User: The target is the cyanophage baseplate Pam3 plug gp18 domain-containing protein from Xylella fastidiosa, and the binder is a nanobody.

Target sequence: MRQIPVDSSPYQTQSFQMAGDALRLILRWNPVPCCWSMDLYTATLDQPVAQGVPLVVGVPLLWRRPVDYFFWLTDESGLEMDPMRQQDLGERCLLFVGLKRDVRP

Starting nanobody: EVQLVESGGGLVQAGGSLRLSCAASGFTFSDDDMGWYRQAPGKQRVVVASISRYGNTDYANSVKGRFTISRDNAKNTVYLQMNSLKPEDTAVYYCARFYLEGGRMRSSWGQGTQVTVSS

Predicted structure:
């Protein structure tokens, strides 16, 4: 599992390599529904892998998509609460990426 | 009962080396990813290195080229070889296990071992 450096900025991007893919991740705070979401693109061709994926704690994000990787959002308080406030991302909730083949279902 | 027990921490001068060990029990060690994390005083716990059940490794940028994670499935043990230590490496180091259970990501953590790097 690799940690993605995130903070509470309401719009942020990250670029990284995973499973041989160059990826661009966009994180957005949505103030009306009070939730964080992510969009994921291939950085080389800017093609969408996933759009508007809600950041929820505990479940492997993108697990059912036809890609070799997934994302995992933690709650460091241990209460497994989704990030319902803008400041929740980056301190209480941390984001990780990993390979599906490295985690036993 | 799952147990992860870290050892090998201590006080070392900058430029020195330490090897951390994590003895695992209560689960099928060869089936799970393992990792090393650290927490410096007043800071959040961050990943240092990870190793998959197949031996694939990943490292934080701050430790690449200095630290090496490895596993010995026959001994149910994961190791962290730490070379060229810096004062910034001072932290409590934790061993961690990651797995899926009921469709949710789970982790198990050890109690930690202190590493102190003096200048």
């Amino acid at each position: 599992m690799r940690q993605i450096p995130v903070d509470s900025s309401p719009y942020q991007t990250q670029s990284f390599q995973m499973a041989g893919d160059a990826l661009r991740l966009i994180l957005r705070w949505n103030p009306v529904p009070c939730c964080w979401s992510m969009d994921l693109y291939t950085a080389t061709l800017d093609q969408p892998v996933a759009q508007g994926v809600p950041l929820v704690v505990g479940v492997p994000l993108l697990w059912r998509r036809p890609v070799d990787y997934f994302f995992w959002l933690t709650d460091e308080s241990g209460l497994e609460m989704d990030p319902m406030r803008q400041q929740d991302l980056g301190e209480r909730c941390l984001l990780f990426v990993g390979l599906k083949r490295d985690v036993r279902p | 009962e799952v147990q992860l027990v870290e050892s090998g921490g201590g006080l070392v001068q900058a430029g020195g080396s330490l090897r951390l060990s994590c003895a695992a029990s209560g689960f099928t060690f060869s089936d799970d990813d393992m990792g090393w994390y650290r927490q410096a005083p007043g800071k959040q716990r961050v990943v240092v290195a990870s190793i998959s059940r197949y031996g694939n490794t990943d490292y934080a940028n701050s430790v690449k080229g200095r630290f090496t994670i490895s596993r010995d499935n026959a001994k149910n043990t994961v190791y962290l070889q730490m070379n060229s230590l810096k004062p910034e490496d001072t932290a409590v180091y934790y061993c961690a296990r990651f797995y899926l259970e009921g469709g949710r990501m789970r982790s198990s953590w050890g109690q930690g071992t202190q590493v102190t790097v003096s200048s």

What is the site like?

Model: It combines target strands bearing Phe70, Trp72 and Phe96 with loops bearing Pro60, Trp63 and Val103. Charged target residues, including Glu80, Asp102 and Arg104, accompany these nonpolar groups. Numbering is sequential along each chain and follows no antibody scheme. All structures and binding effects here are computed estimates that experiments would have to confirm.

User: Binder Asp33, in CDR1, only grazes target Asp102. Would the D33E mutant lose grip?

Model: No, its predicted grip tightens, and it becomes the working design. Glu33 hydrogen-bonds to the backbone of target Met1, though it lies near the like-charged Asp102. Binder Met105 also gains contact with Met1, while binder Gln44 and Ser52 lose hydrogen bonds. The extra reach may help, but so may simply removing aspartate.

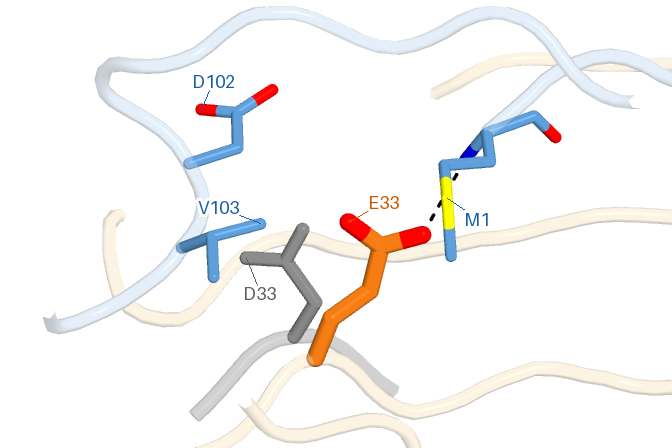
D33E beside target Met1, Asp102 and Val103, with the old side chain gray, the new one orange and target residues blue. Each close-up shows one of several predicted models, with close polar atoms joined by dashes; the text follows the consensus of the predictions, so the two can differ.

User: Binder Asp31, also in CDR1, forms a salt bridge with target Arg104. Is D31S a gain-of-affinity mutation?

Model: No, predicted affinity is about unchanged, so Asp31 stays. Serine makes no lasting contact, while binder Arg53 trades packing against target Arg104 for a hydrogen bond to its backbone. The bridge appears dispensable.

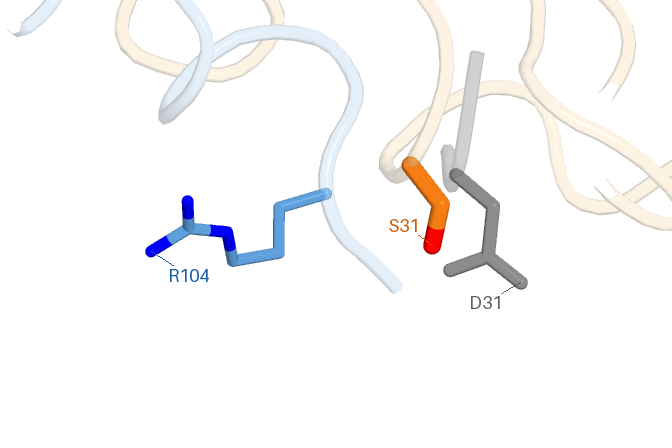
D31S beside target Arg104.

User: In CDR3, Leu100 rests against target Pro60, Val103 and Pro105. How would a binder carrying L100M fare?

Model: Likely far better than the working design, which it replaces. Met100 keeps those contacts and also reaches target Trp63. Its longer, unbranched side chain probably fits this nonpolar patch more closely. The framework shifts too: Gln44 hydrogen-bonds to the backbone of target Gly90, and Val47 takes over from Tyr37 against target Phe96.

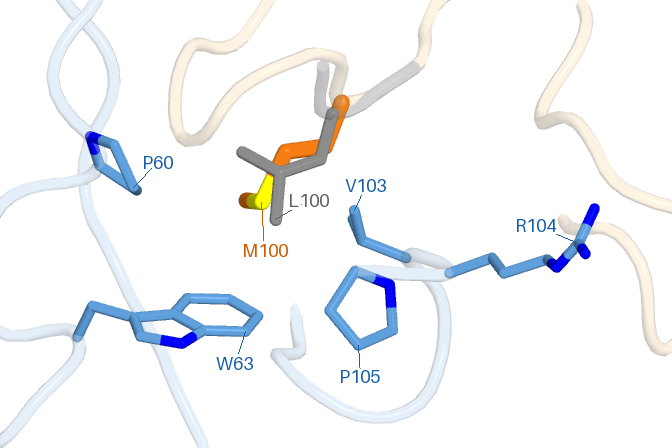
L100M among target Pro60, Trp63, Val103, Arg104 and Pro105.

User: Ser107 in CDR3 lies against target Trp72. Any binding benefit from S107H?

Model: Yes, a predicted benefit, and the mutation is carried forward. His107 touches both Trp72 and Thr74 of the target, so the larger side chain may cover more of that strand. In the framework, Tyr37 regains target Phe96, and Val46 and Val47 meet target Gln3.

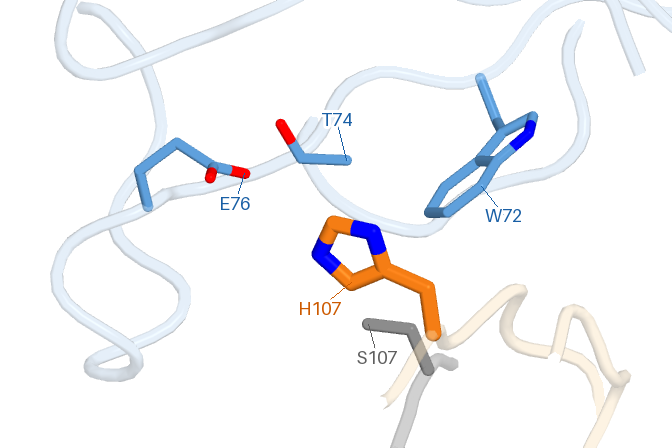
S107H beside target Trp72, Thr74 and Glu76.

User: Phe98 in CDR3 contacts target Met1 and Trp72. If the F98M mutant were made, would it lose grip?

Model: Yes, its grip is expected to loosen, so Phe98 stays. Methionine keeps Trp72 but misses Met1, and the salt bridges from binder Arg45 and Arg106 to target Glu76 and Glu80 disappear. The rigid ring may fill this space and brace the interface better than a flexible chain.

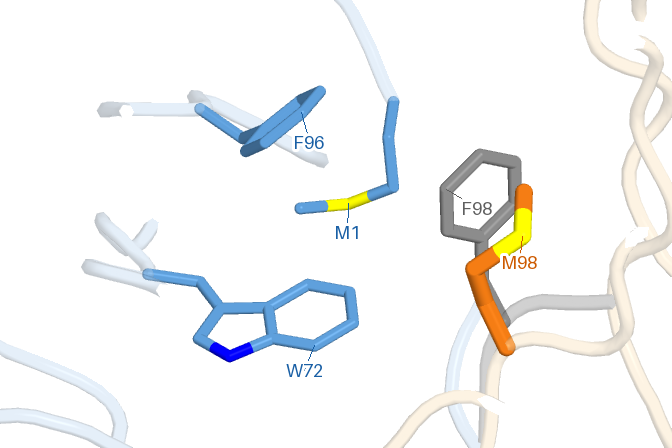
F98M beside target Met1, Trp72 and Phe96.

User: Binder His107 spans target Trp72 and Thr74. Does H107M gain affinity?

Model: No, computed affinity is much the same, and His107 remains. Methionine only skims target Trp72, Thr74 and Glu76, and some framework packing is lost. Histidine's particular contacts therefore seem inessential. What the two share over serine may simply be size.

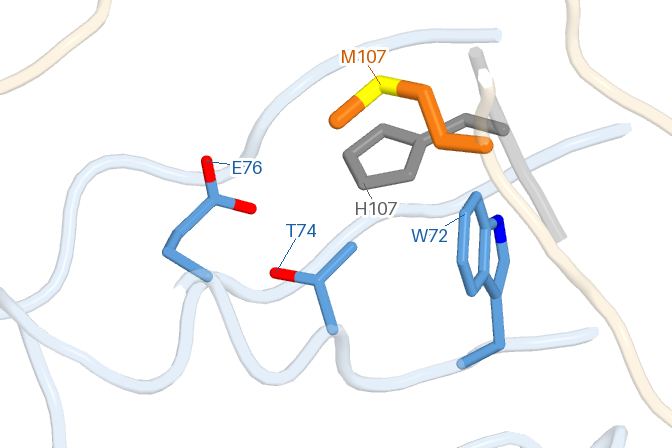
H107M beside target Trp72, Thr74 and Glu76.

User: Arg53 in CDR2 hydrogen-bonds to the backbone of target Arg101 and leans on the like-charged target Arg104. How would R53Q fare?

Model: Likely on par with the working design, which is kept. Glutamine settles against target Asp102 instead. Relief from charge repulsion may offset the lost contacts, or neither may matter much.

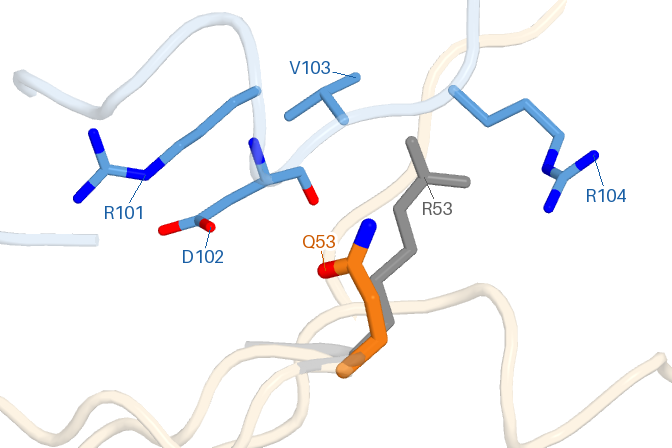
R53Q beside target Arg101, Asp102, Val103 and Arg104.

User: Met105 in CDR3 nestles against target Phe70, Trp72 and Val103, and its backbone hydrogen-bonds to that of target Gly58. Any benefit from M105F?

Model: None. It is a predicted liability and is dropped. Phenylalanine keeps those contacts, adding target Met1 and a backbone hydrogen bond to Trp72. However, binder Phe98 loses Met1, and binder Val47 no longer packs against target Gln3. The bulky ring may gain its contacts by displacing other parts of the binder.

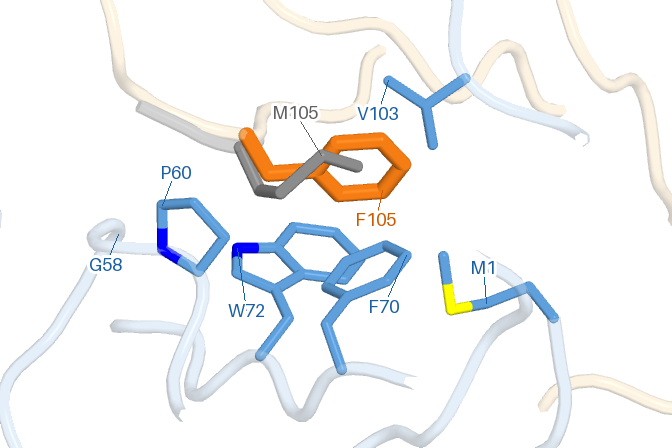
M105F among target Met1, Gly58, Phe70, Trp72 and Val103.

User: Back at binder Asp31, with its salt bridge to target Arg104, would D31W loosen the grip?

Model: No, the modelled grip stays about the same, and Asp31 is retained. Tryptophan lies against that arginine without pairing with its charge. As with serine, losing the bridge seems to cost little.

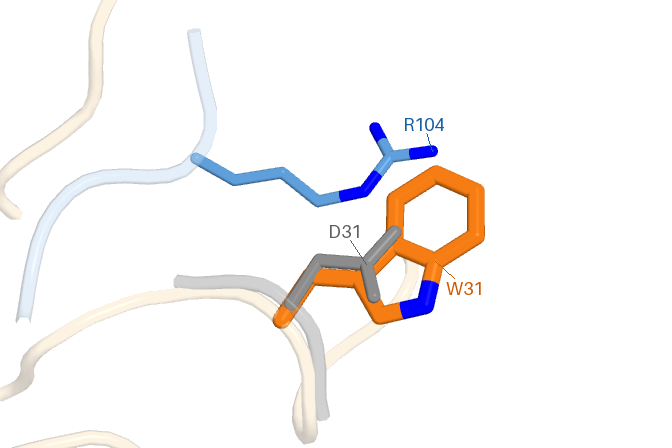
D31W beside target Arg104.

User: D31R reverses the binder charge that pairs with target Arg104. Does it raise affinity?

Model: No, predicted affinity hardly moves, so it is not adopted. Arg31 only brushes target Asp102. Binder Arg53 parts from target Arg104, and binder Met100 from target Val103. Tolerance of even a reversed charge suggests that position 31 contributes little.

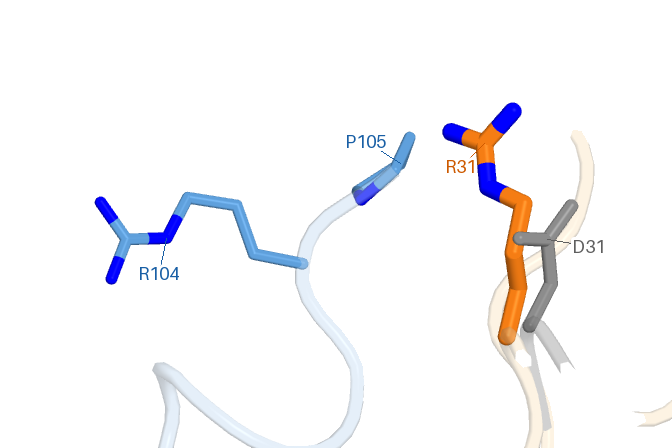
D31R beside target Arg104 and Pro105.

User: Binder Glu33 now touches target Met1 and bonds to its backbone, still close to target Asp102. How would E33V fare?

Model: Likely level with the working design, so Glu33 stays. Valine gives up Met1 and rests against Asp102. The hydrogen bond is apparently optional, perhaps because removing the repulsion between the two acids compensates for it.

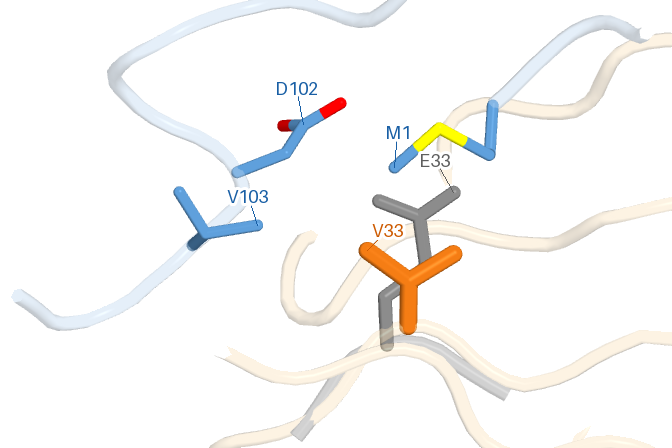
E33V beside target Met1, Asp102 and Val103.

User: Any benefit from E33Y, which replaces that same glutamate against target Met1?

Model: None. It is predicted to hurt binding and is set aside. Tyrosine keeps the hydrogen bond and touches both Met1 and Asp102 of the target. Although new hydrogen bonds form elsewhere, binder Phe98 loses Met1, and binder Val46 and Val47 lose their packing against target Gln3. A large ring here probably disturbs the wider fit.

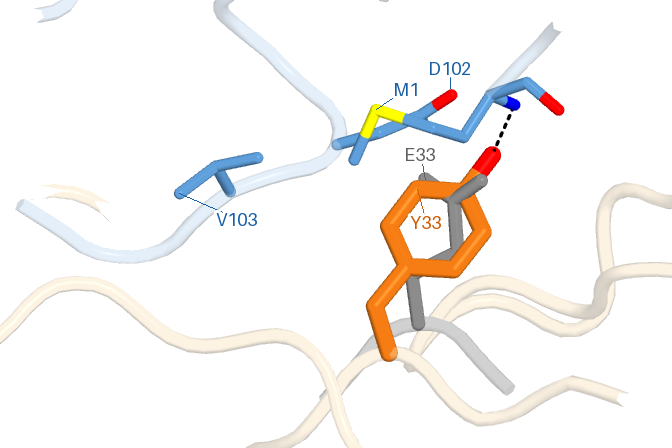
E33Y beside target Met1, Asp102 and Val103.

User: Arg106 in CDR3 forms a salt bridge with target Glu80. Would the R106M mutant lose grip?

Model: Yes, its predicted grip loosens, so Arg106 stays. Methionine makes only glancing contact with target Trp72, and binder Val47 loses its packing against target Gln3. Since methionine is also long and flexible, the missing positive charge is the likely cause.

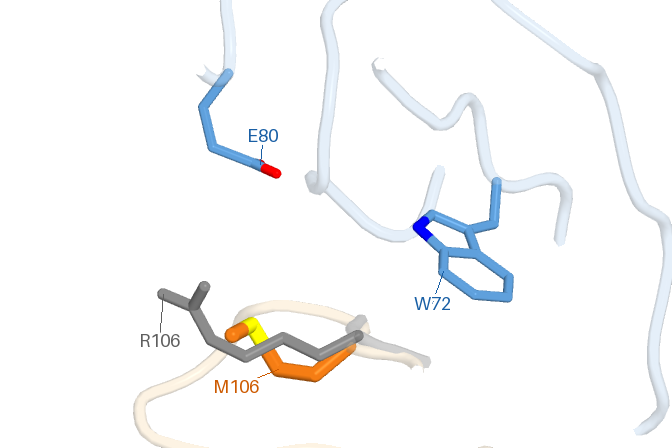
R106M beside target Trp72 and Glu80.

User: Binder Arg53 contacts target Arg101 and Arg104. Is R53P a gain-of-affinity mutation?

Model: No, computed affinity is essentially unchanged, and the working design stands. Proline sits against target Asp102, which also gains a hydrogen bond from binder Ser52. CDR2 seems to tolerate both the stiffer backbone and the loss of arginine's contacts.

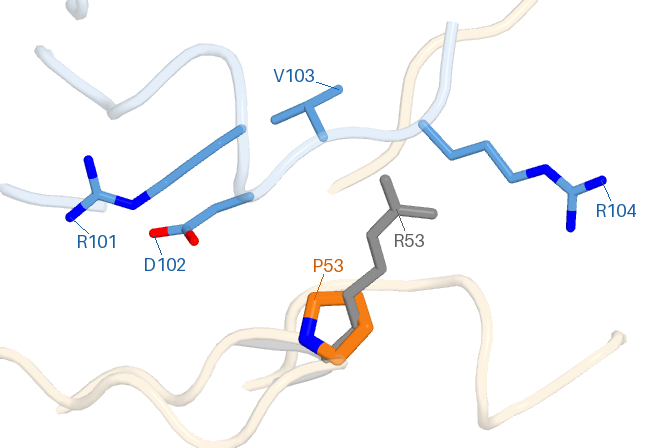
R53P beside target Arg101, Asp102, Val103 and Arg104.

User: Ser52 in CDR2 touches target Asp102. Were the binder to carry S52R, how would it fare?

Model: Likely worse than the working design, so Ser52 is kept. Arginine forms a salt bridge with Asp102, and binder Glu33 is no longer close to that acid, both of which look favorable. Yet binder Val46 and Val47 stop packing against target Gln3. Making room for the long side chain may cost more than the bridge returns.

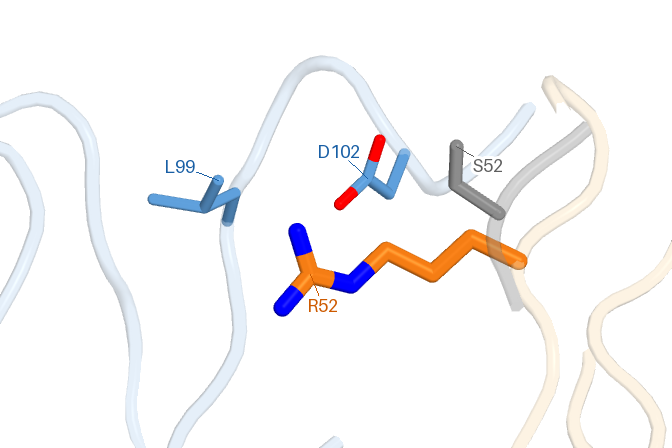
S52R beside target Leu99 and Asp102.

User: Binder Arg106 pairs with target Glu80. Any binding benefit from R106K?

Model: No benefit and no harm are predicted, so Arg106 remains. Lysine only grazes target Trp72 and Glu80, while binder Gln44 gains a hydrogen bond to the backbone of target Glu91. Set beside methionine, this suggests that a positive charge near Glu80 matters more than a steady salt bridge.

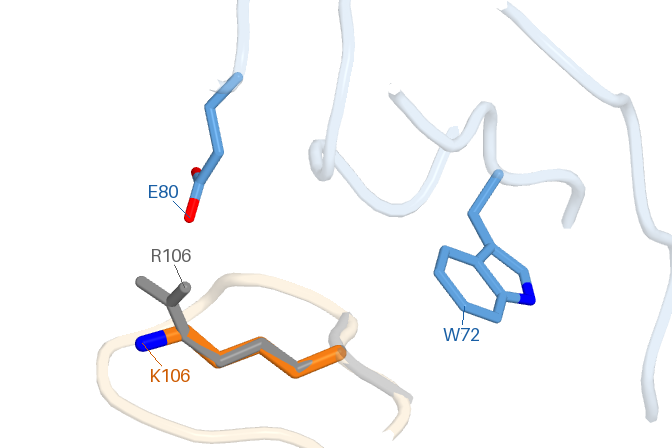
R106K beside target Trp72 and Glu80.

User: The binder's own Arg104, in CDR3, bonds to the backbone of target Val57, touches target Gly58 and bridges to target Glu80. Does R104V improve affinity?

Model: No, predicted affinity is about the same, and the mutation is not kept. Valine retains only the Gly58 contact. The contacts don't explain why so little changes, though binder Arg106 may be partner enough for Glu80.

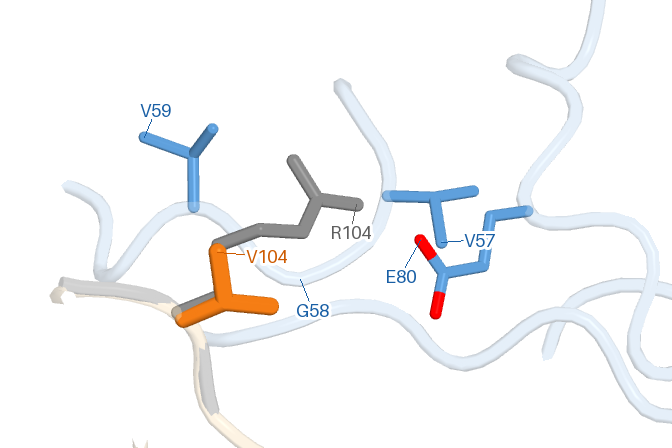
Binder R104V beside target Val57, Gly58, Val59 and Glu80.

User: Which design comes out best overall?

Model: The D33E/L100M/S107H mutant, which is predicted to bind far better than the starting nanobody and has a confidently modelled interface.

Its sequence: EVQLVESGGGLVQAGGSLRLSCAASGFTFSDDEMGWYRQAPGKQRVVVASISRYGNTDYANSVKGRFTISRDNAKNTVYLQMNSLKPEDTAVYYCARFYMEGGRMRHSWGQGTQVTVSS

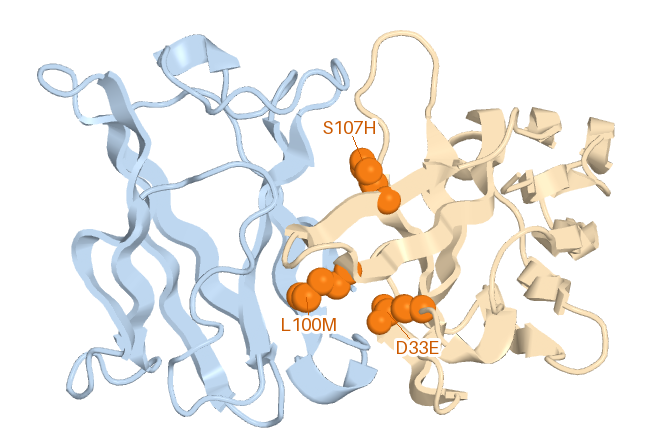
The whole complex, with the target pale blue, the binder pale orange and the D33E/L100M/S107H side chains as orange spheres.

User: What does this target want from a binder?

Model: The predictions favor a CDR3 shaped closely to the target's nonpolar surface. That means flexible Met100 against target Pro60, Trp63, Val103 and Pro105, aromatic Phe98 against target Met1 and Trp72, and Met105 against target Phe70, Trp72 and Val103. They also favor a positive charge at binder position 106 near target Glu80, and histidine or methionine over serine at 107. Outside CDR3, glutamate or valine suits position 33, and small serine suits 52. Binder positions 31, 53 and 104 tolerate the replacements tried, despite their salt bridges or hydrogen bonds.

The predictions argue against removing the binder's ring at 98 or its charge at 106, and against adding bulk with tyrosine at 33, arginine at 52 or phenylalanine at 105. Each of those larger residues gains local contacts while framework packing against target Gln3 slips, so a new contact is best judged by what happens across the whole interface.